Student: The target is a PqqD family protein from a Candidatus Competibacteraceae bacterium.

Target sequence: MNAVYKRQDRVVTREIAGEVLLVPIHGDVADMNYLFMLNPVSAHIWQRLDGATPVSAIVESVCETFEVDPTQAEQDTSAFLDDLLSSNLLTRVEP

Starting minibinder: MVKLRVVEFEEDVLVFSDEEIARLYFEALSETFSEYEELRGYRVELWVTEDGEYGLRIKKVEAQ

Predicted starting complex, target first:
């Protein structure tokens, strides 16, 4: 997994007690009536979606920081990124 | 271990057992909602539930 992703810039990020809240703000056709809460592992991943760090490095960082199973970390990270893409919180950076 | 939780305005209630944490969320969200005009139509409510916990909800601002 060498893909690179970047956080959407119209999302307000707030850190609270080790969790992160994402509040989308935009002047699009439809109002957003949601916010998103990230637990500590998800917040760790979110912070590294900087348009330069490949997913493989992010997964490695998760394993090192949280001492979790590499297979589970890869699966969870992939599912999380899919969720972020579906929610329009993330874009893929083409190589 | 990785979790993305969606909180829908008006419909969803966050419940906290710790008052300090509940107040941190209330303060952070209230500040955020006051800073951006896109969020001006909403406010944050915090109350004590019947079970003695702390409920937090985002509500649409009512007409005066």
């Amino acid at each position: 997994m060498n893909a690179v992703y970047k956080r959407q810039d119209r999302v307000v990020t707030r850190e609270i007690a080790g969790e992160v809240l994402l509040v989308p703000i935009h002047g699009d056709v439809a109002d957003m009536n949601y916010l998103f809460m990230l637990n500590p592992v998800s917040a760790h991943i979110w912070q590294r979606l900087d348009g330069a760090t490949p997913v493989s490095a992010i997964v490695e960082s998760v394993c090192e920081t949280f001492e979790v199973d590499p297979t589970q970390a890869e699966q969870d990270t992939s599912a999380f990124l899919d969720d972020l893409l579906s929610s329009n919180l993330l874009t893929r950076v083409e190589p | 271990m990785v979790k993305l939780r969606v909180v829908e305005f008006e419909e969803d209630v966050l419940v906290f057992s710790d008052e300090e944490i509940a107040r941190l969320y209330f303060e952070a969200l209230s500040e955020t909602f006051s800073e951006y005009e896109e969020l001006r139509g909403y406010r944050v409510e915090l109350w004590v539930t019947e079970d003695g916990e702390y409920g937090l909800r985002i509500k649409k601002v009512e007409a005066q």

Every structure and every effect on binding discussed here comes from computation rather than experiment.

What happens with the swap V7I?

Tutor: Binder Val7, on the first strand, forms a backbone hydrogen bond with target Leu35 and rests against Leu35 and Met37. Predicted stability is unchanged. Isoleucine keeps those contacts, so there seems to be room for its extra carbon. The starting design remains the parent, which only a predicted gain replaces.

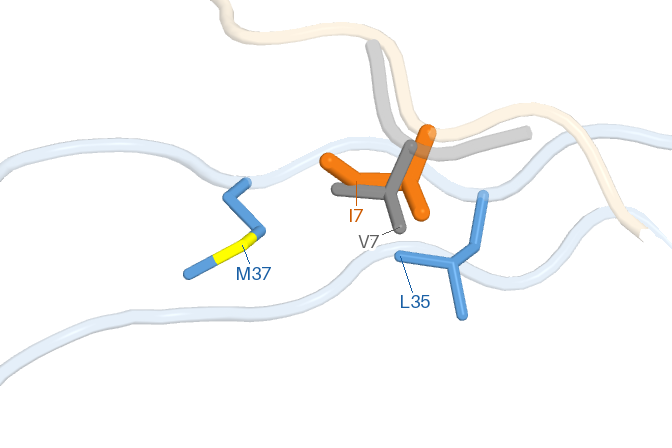
V7I beside target Leu35 and Met37, with the old side chain gray, the new one orange and target residues blue. Only one of the repeated predictions is pictured each time, with dashes for its possible hydrogen bonds; a bond that most other predictions lack is treated as absent in the text.

Student: And V7A?

Tutor: Trimming the side chain that meets target Leu35 and Met37 is predicted to destabilize the complex greatly. Ala7 holds no lasting contact, and the binder shifts, bringing its Met1 against target Phe36, Leu38 and Phe80. Valine's bulk probably anchors the strand pairing.

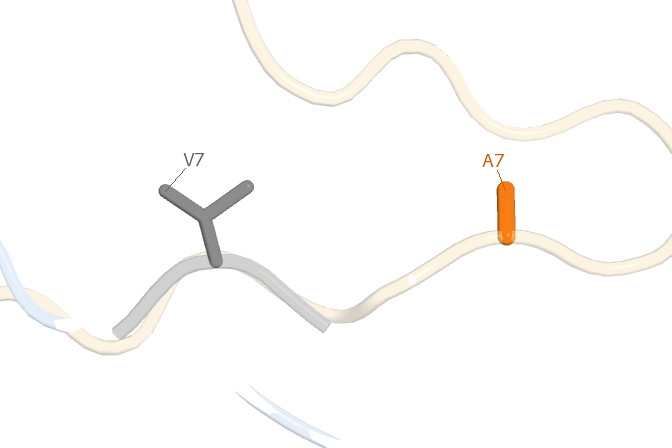
V7A, with the parent overlaid on the variant's pose.

Student: What about L29I with E38A?

Tutor: Binder Leu29, in the helix, touches target Leu21, while Glu38, in a loop, lies against target Ile25. The prediction hardly moves. Ile29 still reaches Leu21, Ala38 grazes target Val29, and binder Phe33 picks up target Leu35. The small packing changes may balance out.

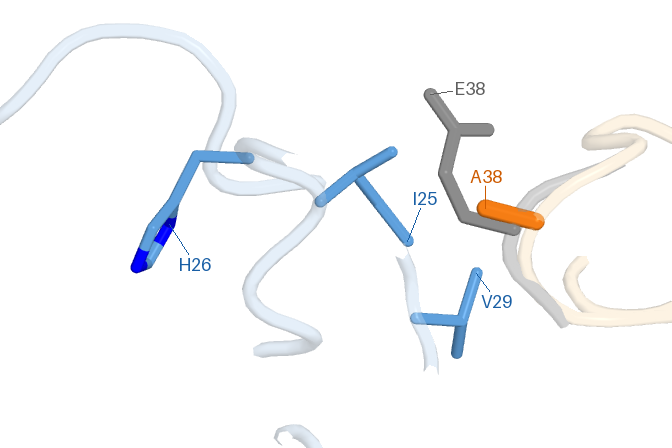
E38A near target Ile25, His26 and Val29.

Student: How does M1L fare?

Tutor: Binder Met1 lies against target Val41, Val68, Gln72, Ala73 and Asp76, with backbone hydrogen bonds to Asp76 and Asn39. There is no predicted gain or loss. Leucine drops the Asp76 bond but covers the same residues, apparently an adequate hydrophobic substitute.

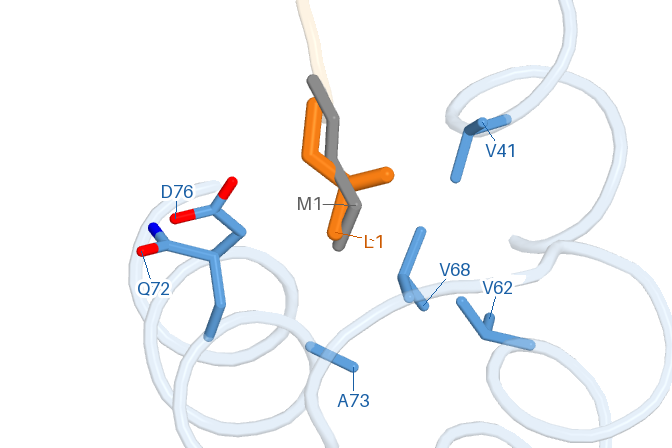
M1L among target Val41, Val68, Gln72, Ala73 and Asp76.

Student: What does V6M do?

Tutor: Binder Val6 sits against the target aromatics Tyr34 and Phe36. The swap is predicted to be neutral. Methionine meets the same pair, so its added length seems to find nothing more to hold.

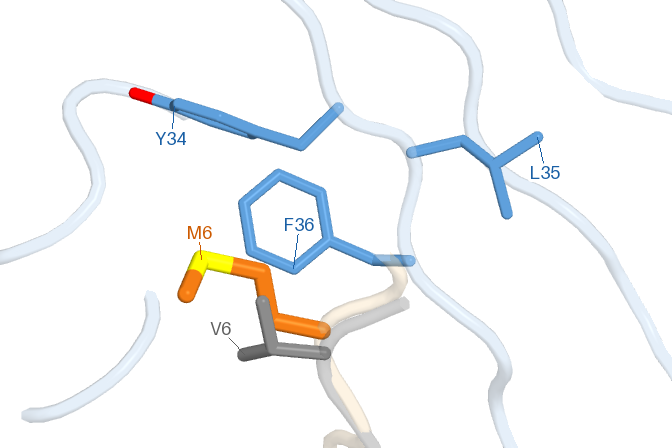
V6M beside target Tyr34, Leu35 and Phe36.

Student: And V7T together with L24F?

Tutor: Binder Val7 rests on target Leu35 and Met37, while Leu24, in the helix, only brushes target Ile16. This step brings a large predicted loss. Phe24 reaches target Ile16 and Ala17, but Thr7 has no stable contact, and the binder shifts with the same changes at Met1 as under V7A. That resemblance points to position 7, though neither swap is tested alone. Threonine has valine's shape, but its hydroxyl probably suits those hydrophobic neighbours poorly.

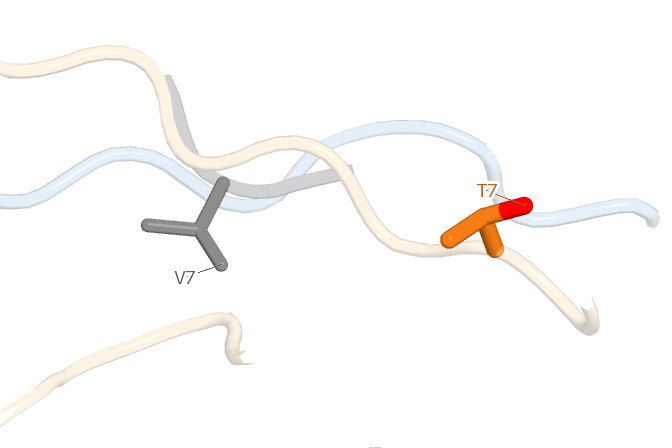
V7T, with the parent overlaid on the variant's pose.

Student: What comes of L14I with L24H?

Tutor: Binder Leu14, on the second strand, touches target Met37, and Leu24 skims target Ile16. The complex is predicted to be about as stable as before. Ile14 keeps the Met37 contact and His24 stays at the fringe, where its polarity probably matters little.

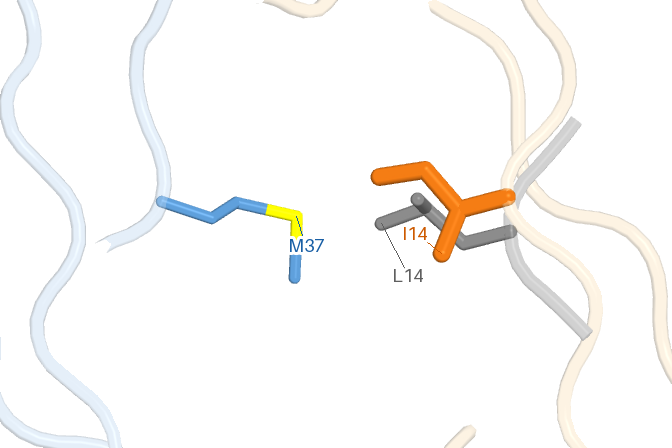
L14I beside target Met37.

Student: Suppose V7I is paired with Y25R?

Tutor: Binder Val7 meets target Leu35 and Met37. Tyr25, in the helix, lies across target Ile16, Leu21 and Met37 and hydrogen-bonds to Glu19. The pair is predicted to destabilize the complex. Ile7 keeps its contacts and is neutral alone, which implicates Arg25. It forms a salt bridge with Glu19 and retains Ile16, but leaves Leu21 and Met37. The charge pairing probably cannot repay putting a charged group on a largely hydrophobic patch.

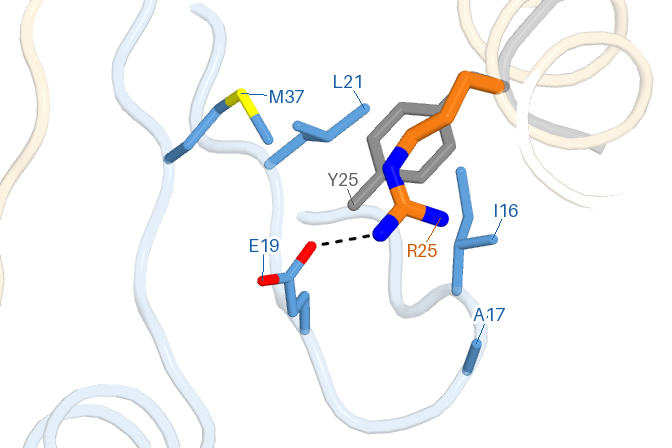
Y25R among target Ile16, Glu19, Leu21 and Met37.

Student: What about R5K?

Tutor: Binder Arg5 pairs its backbone with target Met37 and also leans against that residue. Predicted stability holds level. Lysine does both too, as one might expect when the hydrogen bond belongs to the main chain.

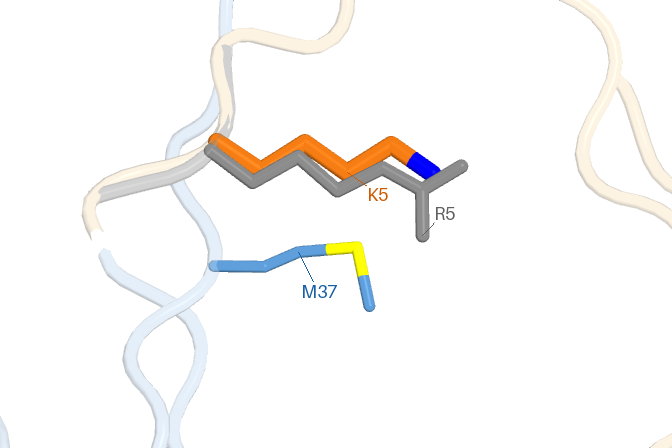
R5K beside target Met37.

Student: How do L4M and Y25L do together?

Tutor: Binder Leu4 nestles among target Phe36, Leu38, Phe80, Asp83 and Leu84. Tyr25 covers target Ile16, Leu21 and Met37 and bonds to Glu19. The prediction is essentially the parent's. Met4 keeps all but Leu84, while Leu25 touches only Leu21. Unless Met4 compensates, tyrosine's ring and hydrogen bond look dispensable when the replacement is hydrophobic.

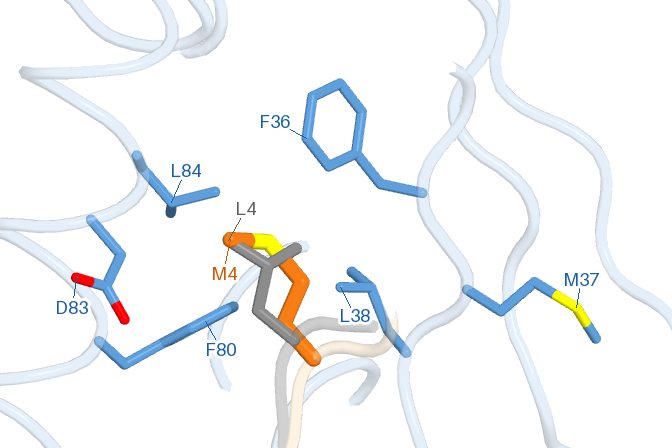
L4M among target Phe36, Leu38, Phe80, Asp83 and Leu84.

Student: And V7L?

Tutor: This again replaces the valine facing target Leu35 and Met37, and it makes no appreciable predicted difference. Leucine loses Met37 but keeps both the packing and the backbone bond with Leu35. A sufficiently large nonpolar side chain seems to matter more than where it branches.

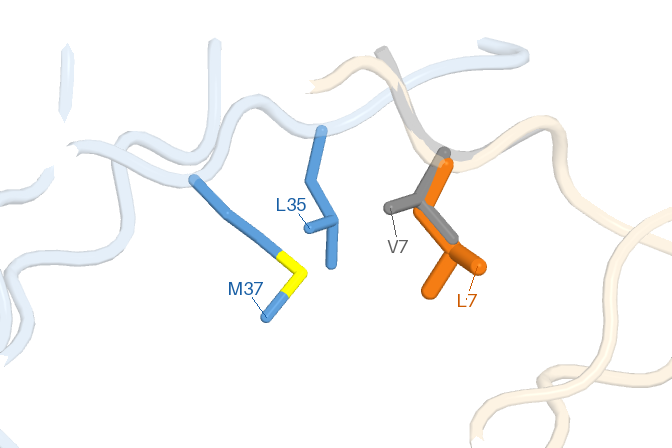
V7L beside target Leu35 and Met37.

Student: What happens with E8R and L24N?

Tutor: Binder Glu8 hardly reaches target Asn33 and Tyr34, and Leu24 is similarly marginal at target Ile16. Neither gain nor loss is predicted. Both new residues remain peripheral, which may be why even a charge reversal is tolerated.

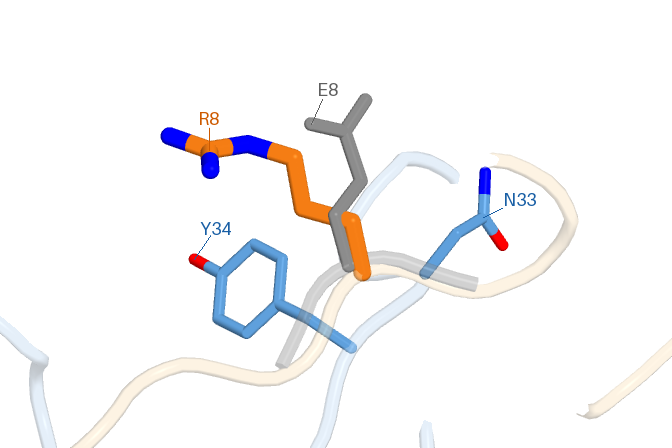
E8R near target Asn33 and Tyr34.

Student: What about V2P with F9I?

Tutor: Binder Val2 occupies a pocket between target helices, lined by Val41, Ser42, Ile45, Asp76 and Phe80. Binder Phe9 pairs its backbone with target Asn33 and touches Asn33, Tyr34 and Leu35. The step is predicted to stabilize the complex, so both swaps enter the new parent. Pro2 fills the same pocket, and Ile9 keeps everything except Tyr34. Binder Leu4 gains target Leu89 and binder Tyr42 bonds to the backbone of target Met32, while some packing elsewhere is lost. Proline may help by stiffening the N-terminal loop, but this step cannot apportion the credit.

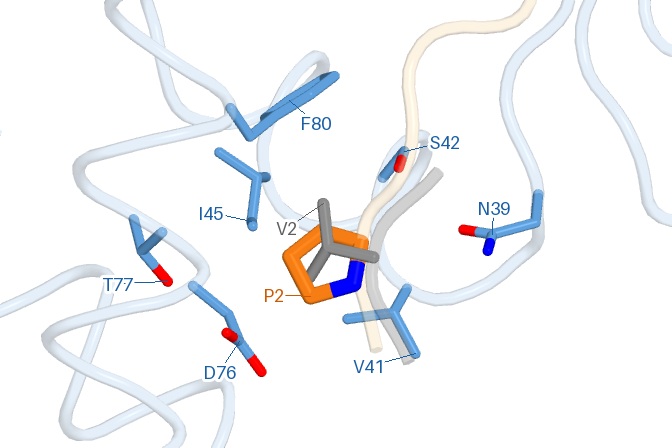
V2P among target Val41, Ser42, Ile45, Asp76 and Phe80.

Student: On that parent, what do I9F and I58F do?

Tutor: Binder Ile9 touches target Asn33 and Leu35, and Ile58, on the fourth strand, also meets Leu35. Predicted stability stays about the same, so both isoleucines remain. Phe9 regains target Tyr34 and Phe58 keeps Leu35. This hints that Pro2 drives the earlier gain, although I58F clouds the comparison.

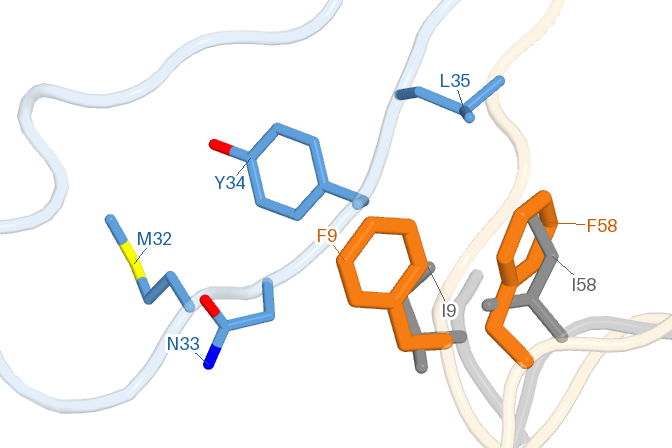
I9F and I58F near target Met32, Asn33, Tyr34 and Leu35.

Student: How does Y42A fare?

Tutor: Binder Tyr42, on the third strand, lies against target Met32 and hydrogen-bonds to its backbone. Removing the ring is predicted to change little. Ala42 only skirts target Val29 and Met32, but binder Lys60 now bonds to the Met32 backbone, perhaps standing in for tyrosine.

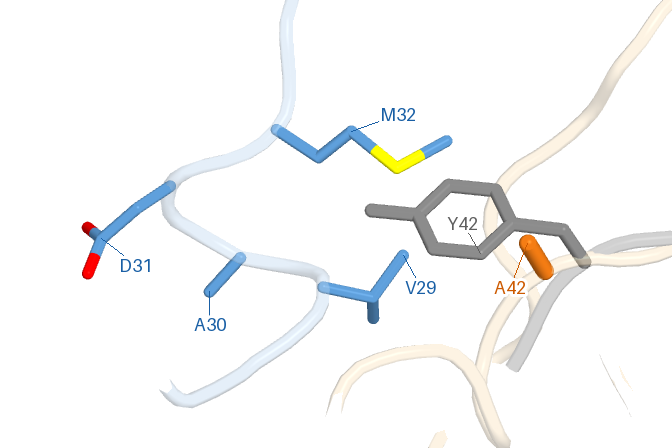
Y42A near target Val29, Ala30, Asp31 and Met32.

Student: And K3F?

Tutor: Binder Lys3 contributes just a backbone hydrogen bond to target Ser42. The swap gives a predicted gain and joins the parent. Phe3 keeps that bond and enters the pocket of target Val41, Ser42, Ile45, Asp76 and Phe80. Binder Pro2 yields its place there, and Met1 moves onto target Met37, Leu38 and Asn39. An aromatic ring probably fills this largely hydrophobic hollow more fully than proline does.

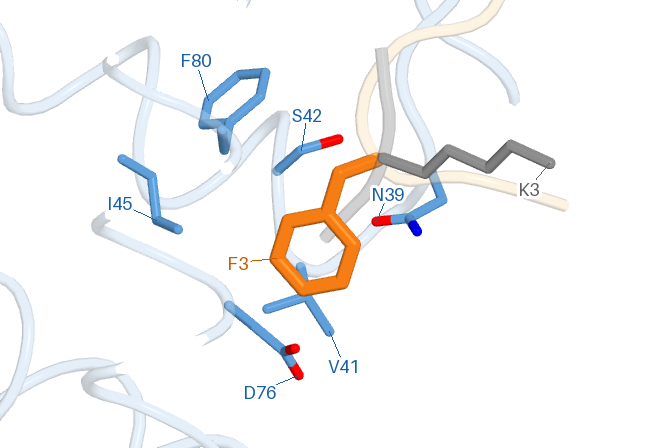
K3F among target Val41, Ser42, Ile45, Asp76 and Phe80.

Student: What comes of V13A with A28S?

Tutor: Binder Val13, in a loop, has no persistent target contact, while Ala28, in the helix, touches target Ile16. The prediction is flat. Ala13 stays out of the interface, and Ser28 still meets Ile16, presumably being small enough to fit.

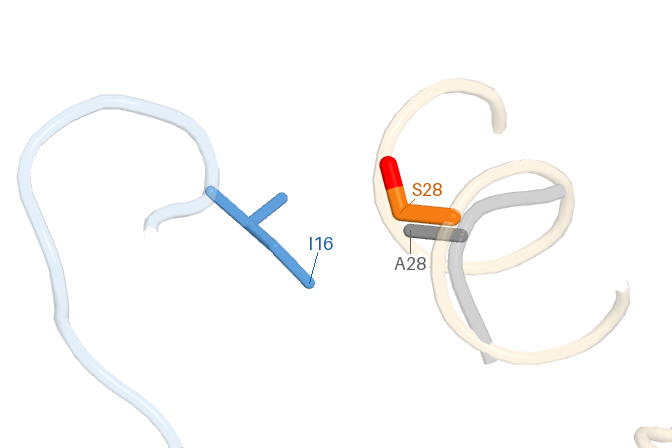
A28S beside target Ile16.

Student: And R5F with E38A?

Tutor: Binder Arg5 pairs with target Met37. In this parent, Glu38 forms a salt bridge with target Arg10 as well as touching Ile25. The step is predicted to be neutral. Phe5 preserves the backbone bond and packing, Ala38 only brushes the target around Ile25, and binder Phe33 gains target Met32. The salt bridge may be worth little, or the other changes may offset its loss.

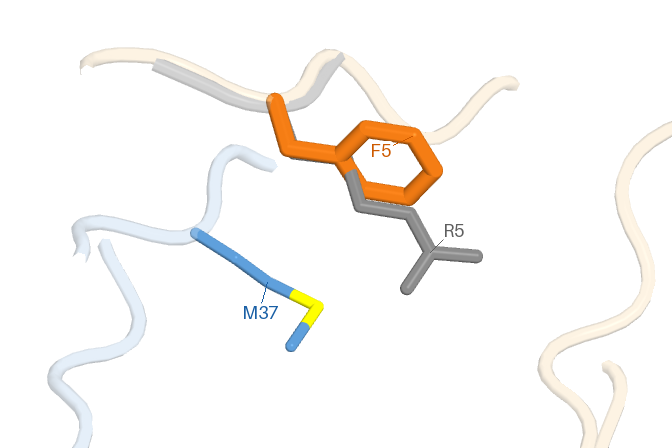
R5F beside target Met37.

Student: Which design comes out best overall?

Tutor: The one carrying V2P, K3F and F9I, which is predicted to form a more stable complex than the starting design.

Its sequence: MPFLRVVEIEEDVLVFSDEEIARLYFEALSETFSEYEELRGYRVELWVTEDGEYGLRIKKVEAQ

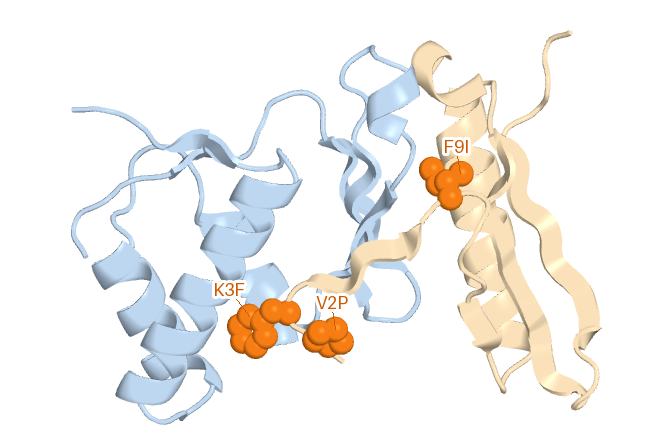
The whole final complex, with the target pale blue, the binder pale orange and side chains that differ from the start as orange spheres.

Student: So what does this target want from a binder?

Tutor: The predictions favor a strand whose backbone, at binder positions 5, 7 and 9, pairs with target Met37, Leu35 and Asn33. Position 5 accepts varied side chains, and position 9 takes isoleucine or phenylalanine. Position 7 needs nonpolar bulk, such as valine, isoleucine or leucine.

Ahead of that stretch, they favor phenylalanine at position 3 in the pocket by target Ile45 and Phe80, possibly helped by proline at 2, with leucine or methionine at 4 against target Phe36. In the binder's helix, position 25 suits tyrosine or leucine over the patch around target Ile16 and Leu21.

The things to avoid are a tiny side chain at position 7, probably a polar one there too, and probably arginine at 25, even with its salt bridge. Binder positions 8, 24, 38 and 42 tolerate change but show no predicted gain from the swaps tried.